# Mutating a nanobody against a Caenorhabditis remanei F-box associated domain-containing protein

The target is an F-box associated domain-containing protein from Caenorhabditis remanei.

Target sequence: MLFDLQLEFEKLTISLNSKSDKFLFNQISNKFGLVEDLRISPSWHPGFSPVFTSWPQKIIIMNSAWFTLESLLACPCTRIKLGCSPLGDKDVDEILQKWKAGGFPYLEYLFVEGESISNRWNRWMVIQTDDVSKKATIHTDYKRIEISVTPFD

Starting nanobody, numbered sequentially along the chain: QVQLVESGGGSVQAGGSLRLSCAASGVTNILNRMGWFRQAPGKQREFVAAIFSDVVTTYYADSVKGRFTITRDNAKNTMYLQMDSLKPEDTAVYYCNAYDLSSWEPVEDYWGQGTQVTVSS

Predicted structure:
Amino acid sequence: MLFDLQLEFEKLTISLNSKSDKFLFNQISNKFGLVEDLRISPSWHPGFSPVFTSWPQKIIIMNSAWFTLESLLACPCTRIKLGCSPLGDKDVDEILQKWKAGGFPYLEYLFVEGESISNRWNRWMVIQTDDVSKKATIHTDYKRIEISVTPFD
Amino acid sequence: QVQLVESGGGSVQAGGSLRLSCAASGVTNILNRMGWFRQAPGKQREFVAAIFSDVVTTYYADSVKGRFTITRDNAKNTMYLQMDSLKPEDTAVYYCNAYDLSSWEPVEDYWGQGTQVTVSS
């Protein structure tokens, strides 16, 4: 009840440390469309498998071991940070290929770190959408990929 | 403003143990990941181990699995690397790294200045 009134205009931090926290997540996940900034703090448990029925504008998942490629493909967020992700280079490439084709029209920033991300120390790349309306700067480092999107002028 | 200071480096014979510490100061939010990297002379910096703010999620490079244990004390903003069964190939400067995901700005890394570990045969 309290979260319903505050979610429309506020930042929300959820700490997933207990079964009751998981229960609260599932109860409010259909209201995330009212949240500007959603931060899911660092705890993760092997039995936690939340389903997003709505999405905030910006999301940070500090330990994203449960956050799948399917979820990321469905995420309309403008800024996404995924810590401790199960995703690998091929998964990120699939996201980038969809972005190049005009998908993710609101995406501004994607950060992914995880065991399956290649170690490519301090590498920079620039890519653009097929219609040349946007560019993205890709920075790779130890087990992480950082993608920043800007429009062309 | 966040500063990382490593300690606990030194010299040890092969098979020995060392414990490294990394203390963070100037922290206003919890550091999402703290980790250890190392650089041997003439080689690129390589990942060693990482621990997340939940203090149970850890990752290790294959070369150190089973020999090194990373732990973290969030109350002290300090992480530790217990290095057992040390080998000459573990000789390197060990760097503490951390970053904070809680900001909505692009990620910023923090690095320590390094501590020397030398393992003699």

All structures and changes in binding described here are computed predictions rather than measurements.

## Y59F and E105G

Y59F with E105G is predicted to stabilize the complex, and this variant becomes the current lead. In CDR2, Phe59 lacks the tyrosine hydroxyl but still rests against target Glu115 and Lys143, adding Tyr142. In CDR3, Gly105 keeps the backbone hydrogen bond to target Lys81, which needs no side chain. Either mutation could account for the gain.

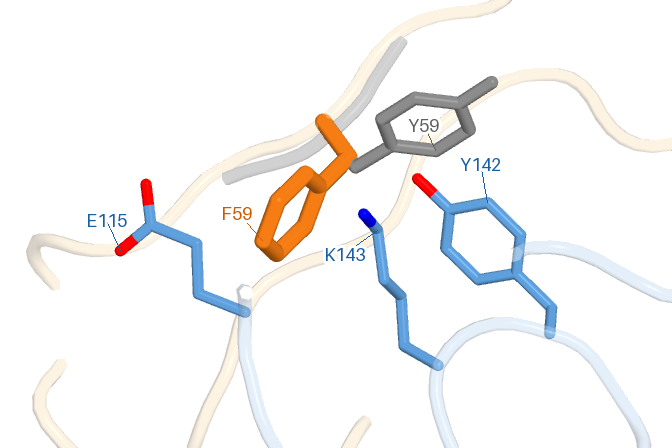
Y59F beside target Glu115, Tyr142 and Lys143, with the old side chain gray, the new one orange and target residues blue. Each close-up shows one of several predicted models, with close polar atoms joined by dashes; the text follows the consensus of the predictions, so the two can differ.

## N29D, R33E, Y99K and S102L

Together, N29D, R33E, Y99K and S102L are predicted to destabilize the complex greatly. No reliable binding pose emerges, leaving only the old contacts as clues. Binder Tyr99 lies against target Phe111, Glu113 and Arg144, and binder Arg33 hydrogen-bonds to Glu113 and Tyr142. Losing the ring and putting an acid near Glu113 may both hurt.

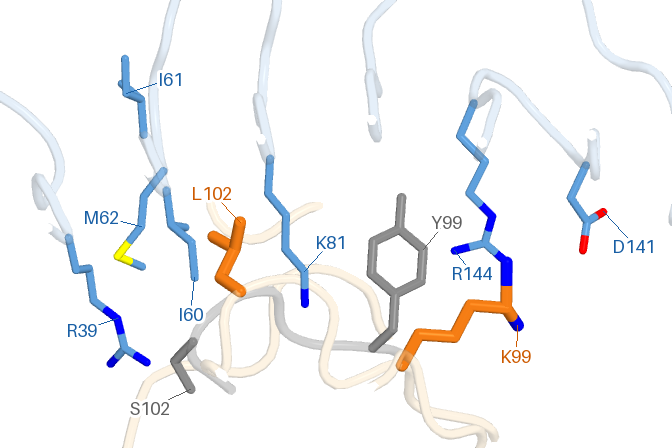
Y99K and S102L with target Arg39, Lys81, Asp141 and Arg144.

## Y99E, L101F, S103I and P106Y

A large destabilization is predicted for Y99E, L101F, S103I and P106Y, and the variant cannot be placed with confidence. Binder Glu99 might repel target Glu113, a hydrogen-bond partner of the tyrosine. Phenylalanine might also crowd the space that binder Leu101 fills against target Lys81 and Phe111.

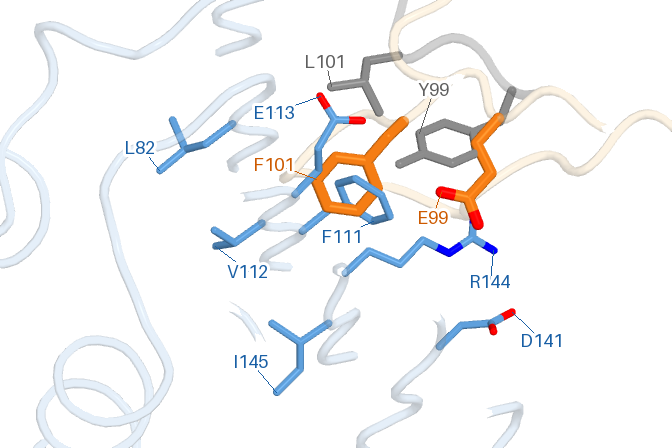
L101F and Y99E overlaid on the current lead's pose, with target Phe111, Glu113 and Arg144.

## D54Y, F59N, L101T and W104H

The variant carrying D54Y, F59N, L101T and W104H is predicted to destabilize the complex severely, leaving its pose uncertain. Three hydrophobic binder residues become smaller and more polar, including Trp104, which covers target Asp37 to Arg39 and Lys58 to Ile60. Lost packing is a plausible cause.

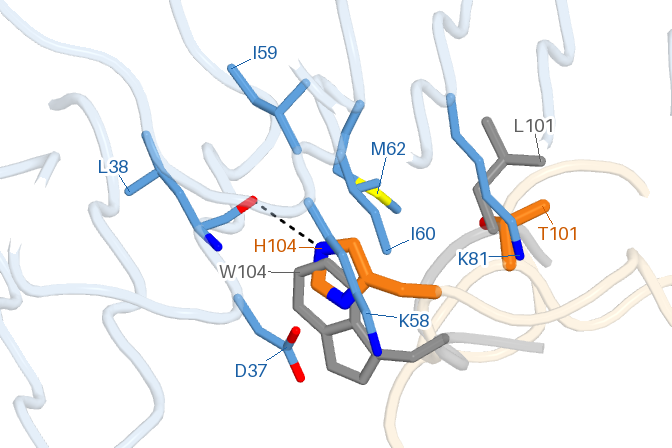
W104H and L101T with target Asp37, Leu38, Ile60 and Lys81.

## F52Y, S53W, Y99P and S102G

Combining F52Y, S53W, Y99P and S102G is predicted to stabilize the complex, so all four join the current lead. Binder Tyr52 stays against target Cys84 and Glu113 and adds a hydrogen bond to Glu113, a natural partner for a hydroxyl. Binder Ser53 only grazed the target, whereas Trp53 meets target Pro42, and aromatic rings generally sit well on proline.

Binder Gly102 trades packing on target Arg39 for a backbone hydrogen bond, while Pro99 gives up nearly all of the tyrosine's contacts. In CDR1, Ile30 gains contact with target Met62, and Asn32 now touches Pro42 and bonds to Met62's backbone. These gains may outweigh the lost ring, though no single mutation can be credited.

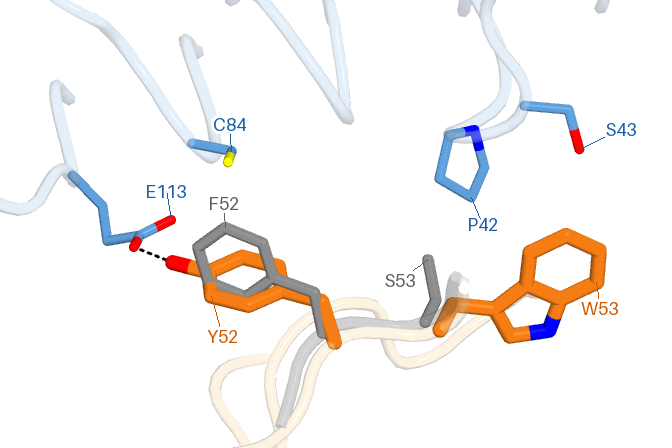
F52Y and S53W with target Pro42, Ser43, Cys84 and Glu113, the old binder overlaid on the new pose.

## N32R and V107R

N32R plus V107R is predicted to destabilize the complex sharply, and no trustworthy pose results. Binder Asn32 fits against target Pro42 and Met62, and binder Val107 against Lys81 and Phe111. Arginine may be too long for either site, and at 107 it would bring positive charge near the lysine.

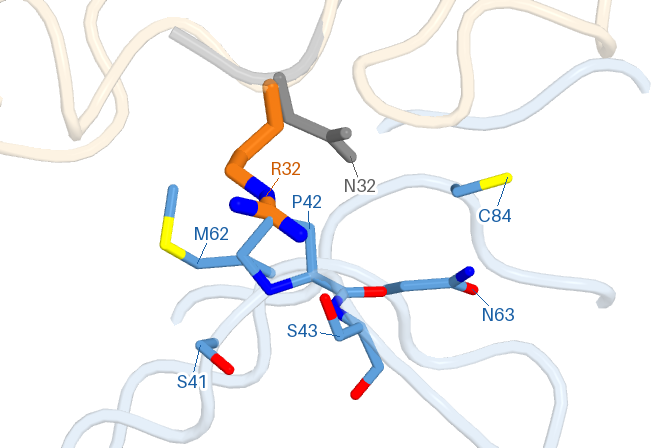
N32R overlaid on the current lead's pose, with target Pro42, Met62 and Asn63.

## N32P and D109G

With N32P and D109G, the complex is predicted to be much less stable. Binder Pro32 touches target Met62 but cannot donate a hydrogen bond to its backbone. Binder Gly109 loses the aspartate's salt bridge to target Arg144, and binder Tyr52 loses its bond to Glu113. New packing elsewhere apparently fails to compensate.

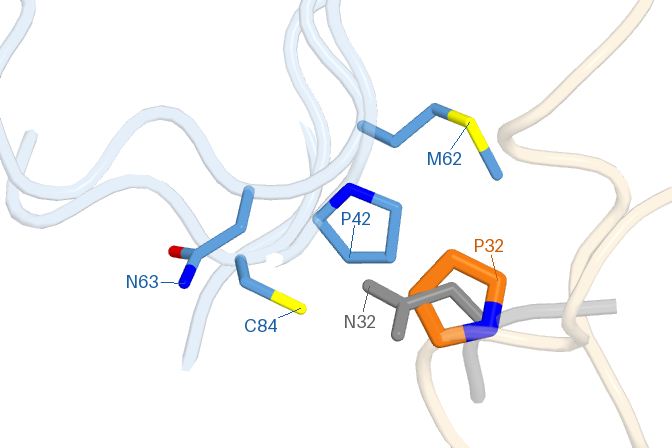
N32P with target Pro42, Met62, Asn63 and Cys84.

## N29K and D109S

The pair N29K and D109S is predicted to destabilize the complex. Binder position 29 only brushes target Arg39 before and after, so suspicion falls on 109. There, serine replaces the salt bridge to target Arg144 with a hydrogen bond. That seems to cost more than is gained by removing a negative charge near target Asp141.

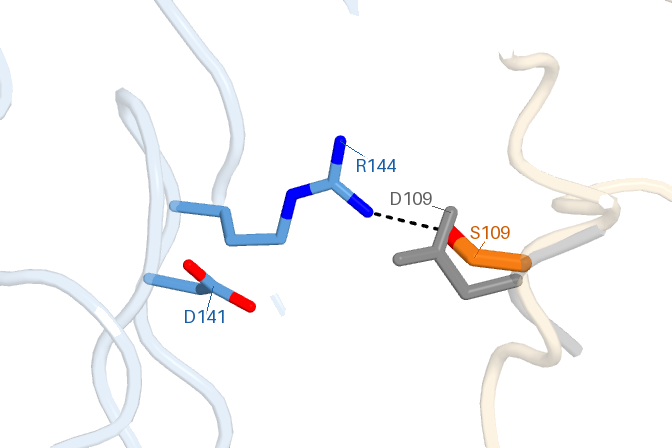
D109S with target Asp141 and Arg144.

## S103L and D109G

Introducing S103L and D109G is predicted to destabilize the complex strongly. Binder Leu103 preserves the backbone bond to target Lys81, but its neighbors Leu101 and Gly102 lose theirs to Lys81 and Arg39. The salt bridge to target Arg144 also disappears, again suggesting that binder Asp109 matters, although it is never mutated alone.

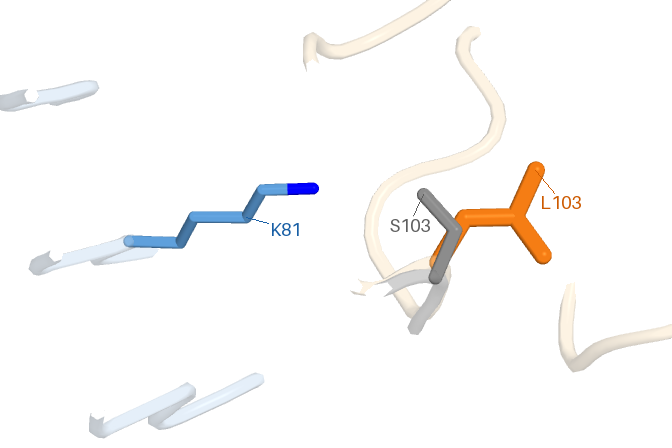
S103L with target Lys81.

## Y52S, P99Y, G102S and S103D

The prediction for Y52S, P99Y, G102S and S103D is a destabilized complex. Binder Tyr99 recovers its contacts with target Phe111, Glu113 and Arg144. However, binder Ser52 no longer reaches Glu113, Ser102 lacks the backbone bond to target Arg39, and CDR1 loses contacts with target Pro42 and Met62. Restoring one ring does not appear to cover those losses.

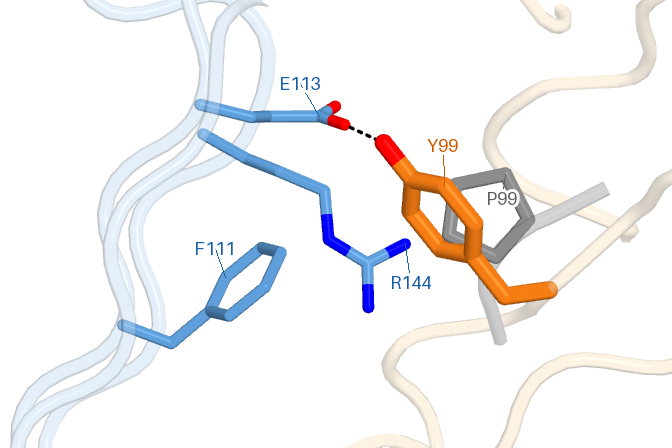
P99Y with target Phe111, Glu113 and Arg144.

## N32V and P106T

N32V alongside P106T is predicted to destabilize the complex. Binder Thr106 leans on target Tyr109 as proline did. Binder Val32 finds nonpolar contact with target Met62 and Cys84, but its side chain cannot make asparagine's hydrogen bond, which is a likely source of the loss.

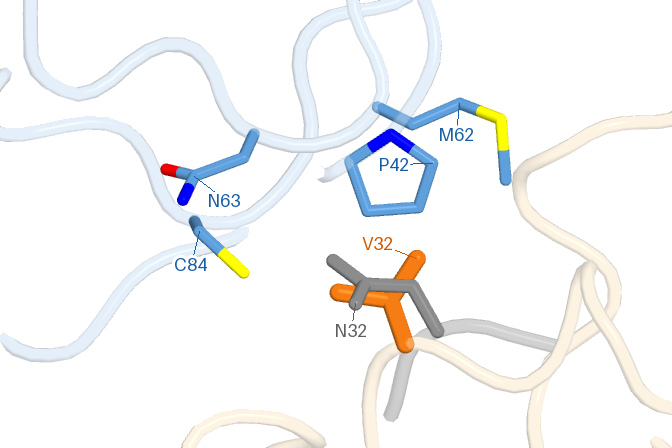
N32V with target Pro42, Met62, Asn63 and Cys84.

## D100W and W104Y

A steep drop in stability is predicted for D100W and W104Y. Binder Asp100 hardly engages the target, and Trp100 finds no lasting contact. The smaller Tyr104 keeps target Asp37 and Ile60 and gains Lys58 and a backbone bond to Arg79, but loses Lys11, Leu38 and Arg39. This patch may prefer tryptophan's broad ring, though bulk at 100 could also disturb the loop.

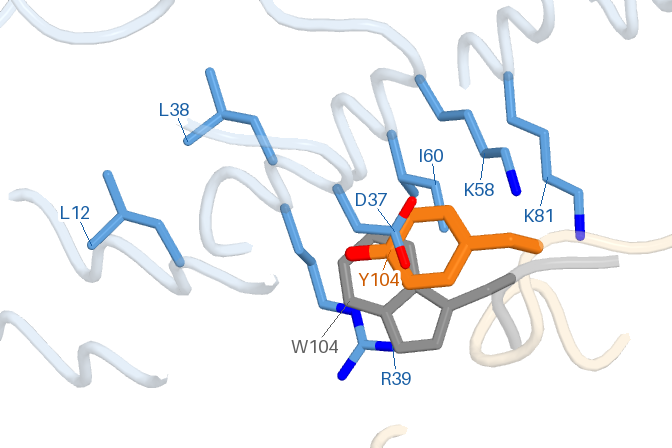
W104Y with target Asp37, Leu38, Arg39, Lys58 and Ile60.

## W53M, F59Y, G102Y and W104F

As a set, W53M, F59Y, G102Y and W104F are predicted to destabilize the complex. The direct contacts do not explain this: binder Met53 and Tyr59 keep their partners, Tyr102 adds interactions with target Arg39, and Phe104 remains well packed. The cost may lie in CDR1, where Ile30 and Asn32 both lose target Pro42.

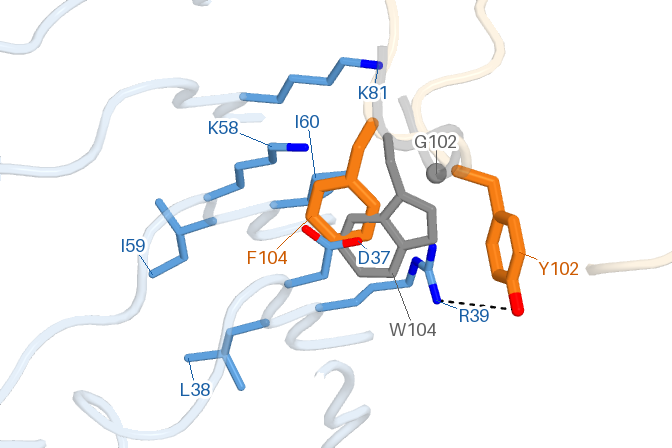
W104F and G102Y with target Asp37, Leu38, Arg39 and Ile60.

## N32K and L101G

N32K and L101G are predicted to destabilize the complex heavily, with no dependable pose. Glycine removes the binder side chain that rests on target Phe111 and may loosen CDR3. Lysine is probably too long to reproduce binder Asn32's bond to the backbone of target Met62.

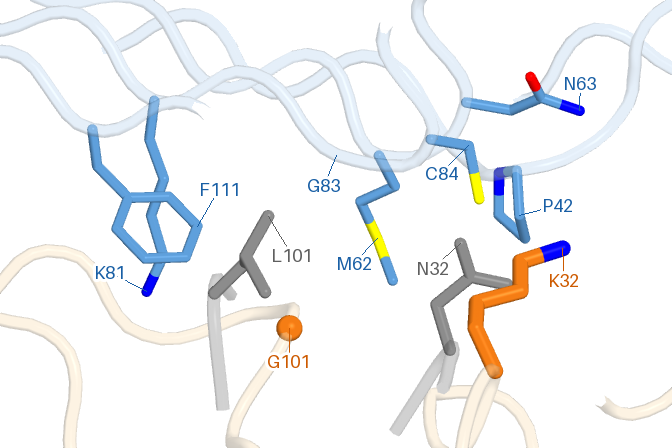
L101G and N32K with target Pro42, Met62, Lys81 and Phe111.

## R33N, F59V, L101K and G102R

For R33N, F59V, L101K and G102R, the predicted destabilization is large and the binding geometry unresolved. In the current lead, Arg33 forms salt bridges with target Glu113 and Glu115, which neutral asparagine cannot do. The new positive charges at binder 101 and 102 might also be repelled by target Lys81 and Arg39.

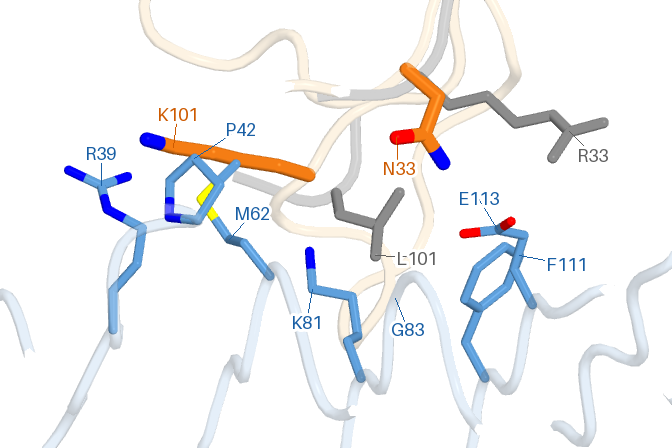
L101K and R33N overlaid on the current lead's pose, with target Lys81, Phe111 and Glu113.

## I30F and F59K

I30F with F59K is predicted to destabilize the complex greatly. Binder Phe30 keeps target Met62 but exchanges Pro42 for Thr13 and Arg39. Binder Lys59 touches target Glu115 without forming a salt bridge, and binder Tyr52 loses its hydrogen bond to Glu113. These shifts only partly explain so large a loss.

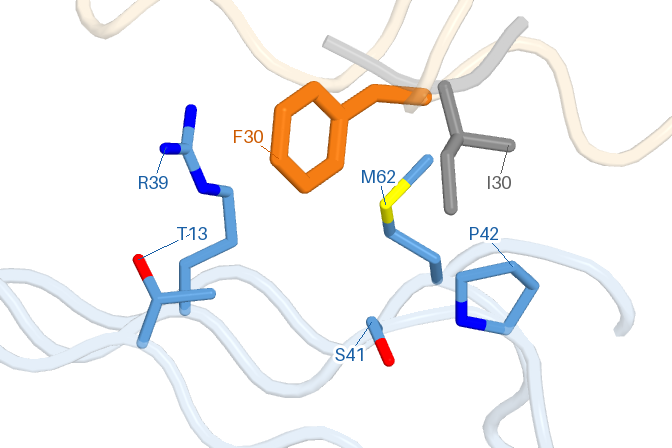
I30F with target Thr13, Arg39, Pro42 and Met62.

## The resulting design

The best design overall carries F52Y, S53W, Y59F, Y99P, S102G and E105G: QVQLVESGGGSVQAGGSLRLSCAASGVTNILNRMGWFRQAPGKQREFVAAIYWDVVTTFYADSVKGRFTITRDNAKNTMYLQMDSLKPEDTAVYYCNAPDLGSWGPVEDYWGQGTQVTVSS

Its complex is predicted to be far more stable than the starting one, with moderate confidence in the modelled interface.

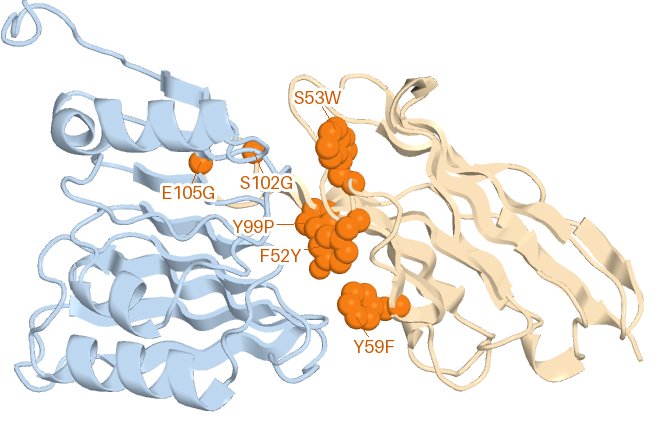
The final complex, with the target pale blue, the binder pale orange and side chains that differ from the start as orange spheres.

## What this target wants from a binder

Because mutations always come in groups here, preferences at single positions are inferences. In CDR3, the predictions favor a broad aromatic, Trp104, over target Leu38 and Ile60, aliphatic Leu101 and Val107 against target Phe111, and acidic Asp109 facing target Arg144. The loop's backbone bonds to target Arg39, Lys81 and Tyr109, with glycine sufficient at binder 102 and 105.

In CDR1 and CDR2, they favor Ile30 and Trp53 around target Pro42, a compact hydrogen-bond donor, Asn32, at target Met62, and basic Arg33 with aromatic Tyr52 and Phe59 along target Glu113 and Glu115.

They disfavor replacing binder Asn32 or Asp109, shrinking Trp104 or Leu101, and bringing long, positive side chains near target Lys81 and Arg39.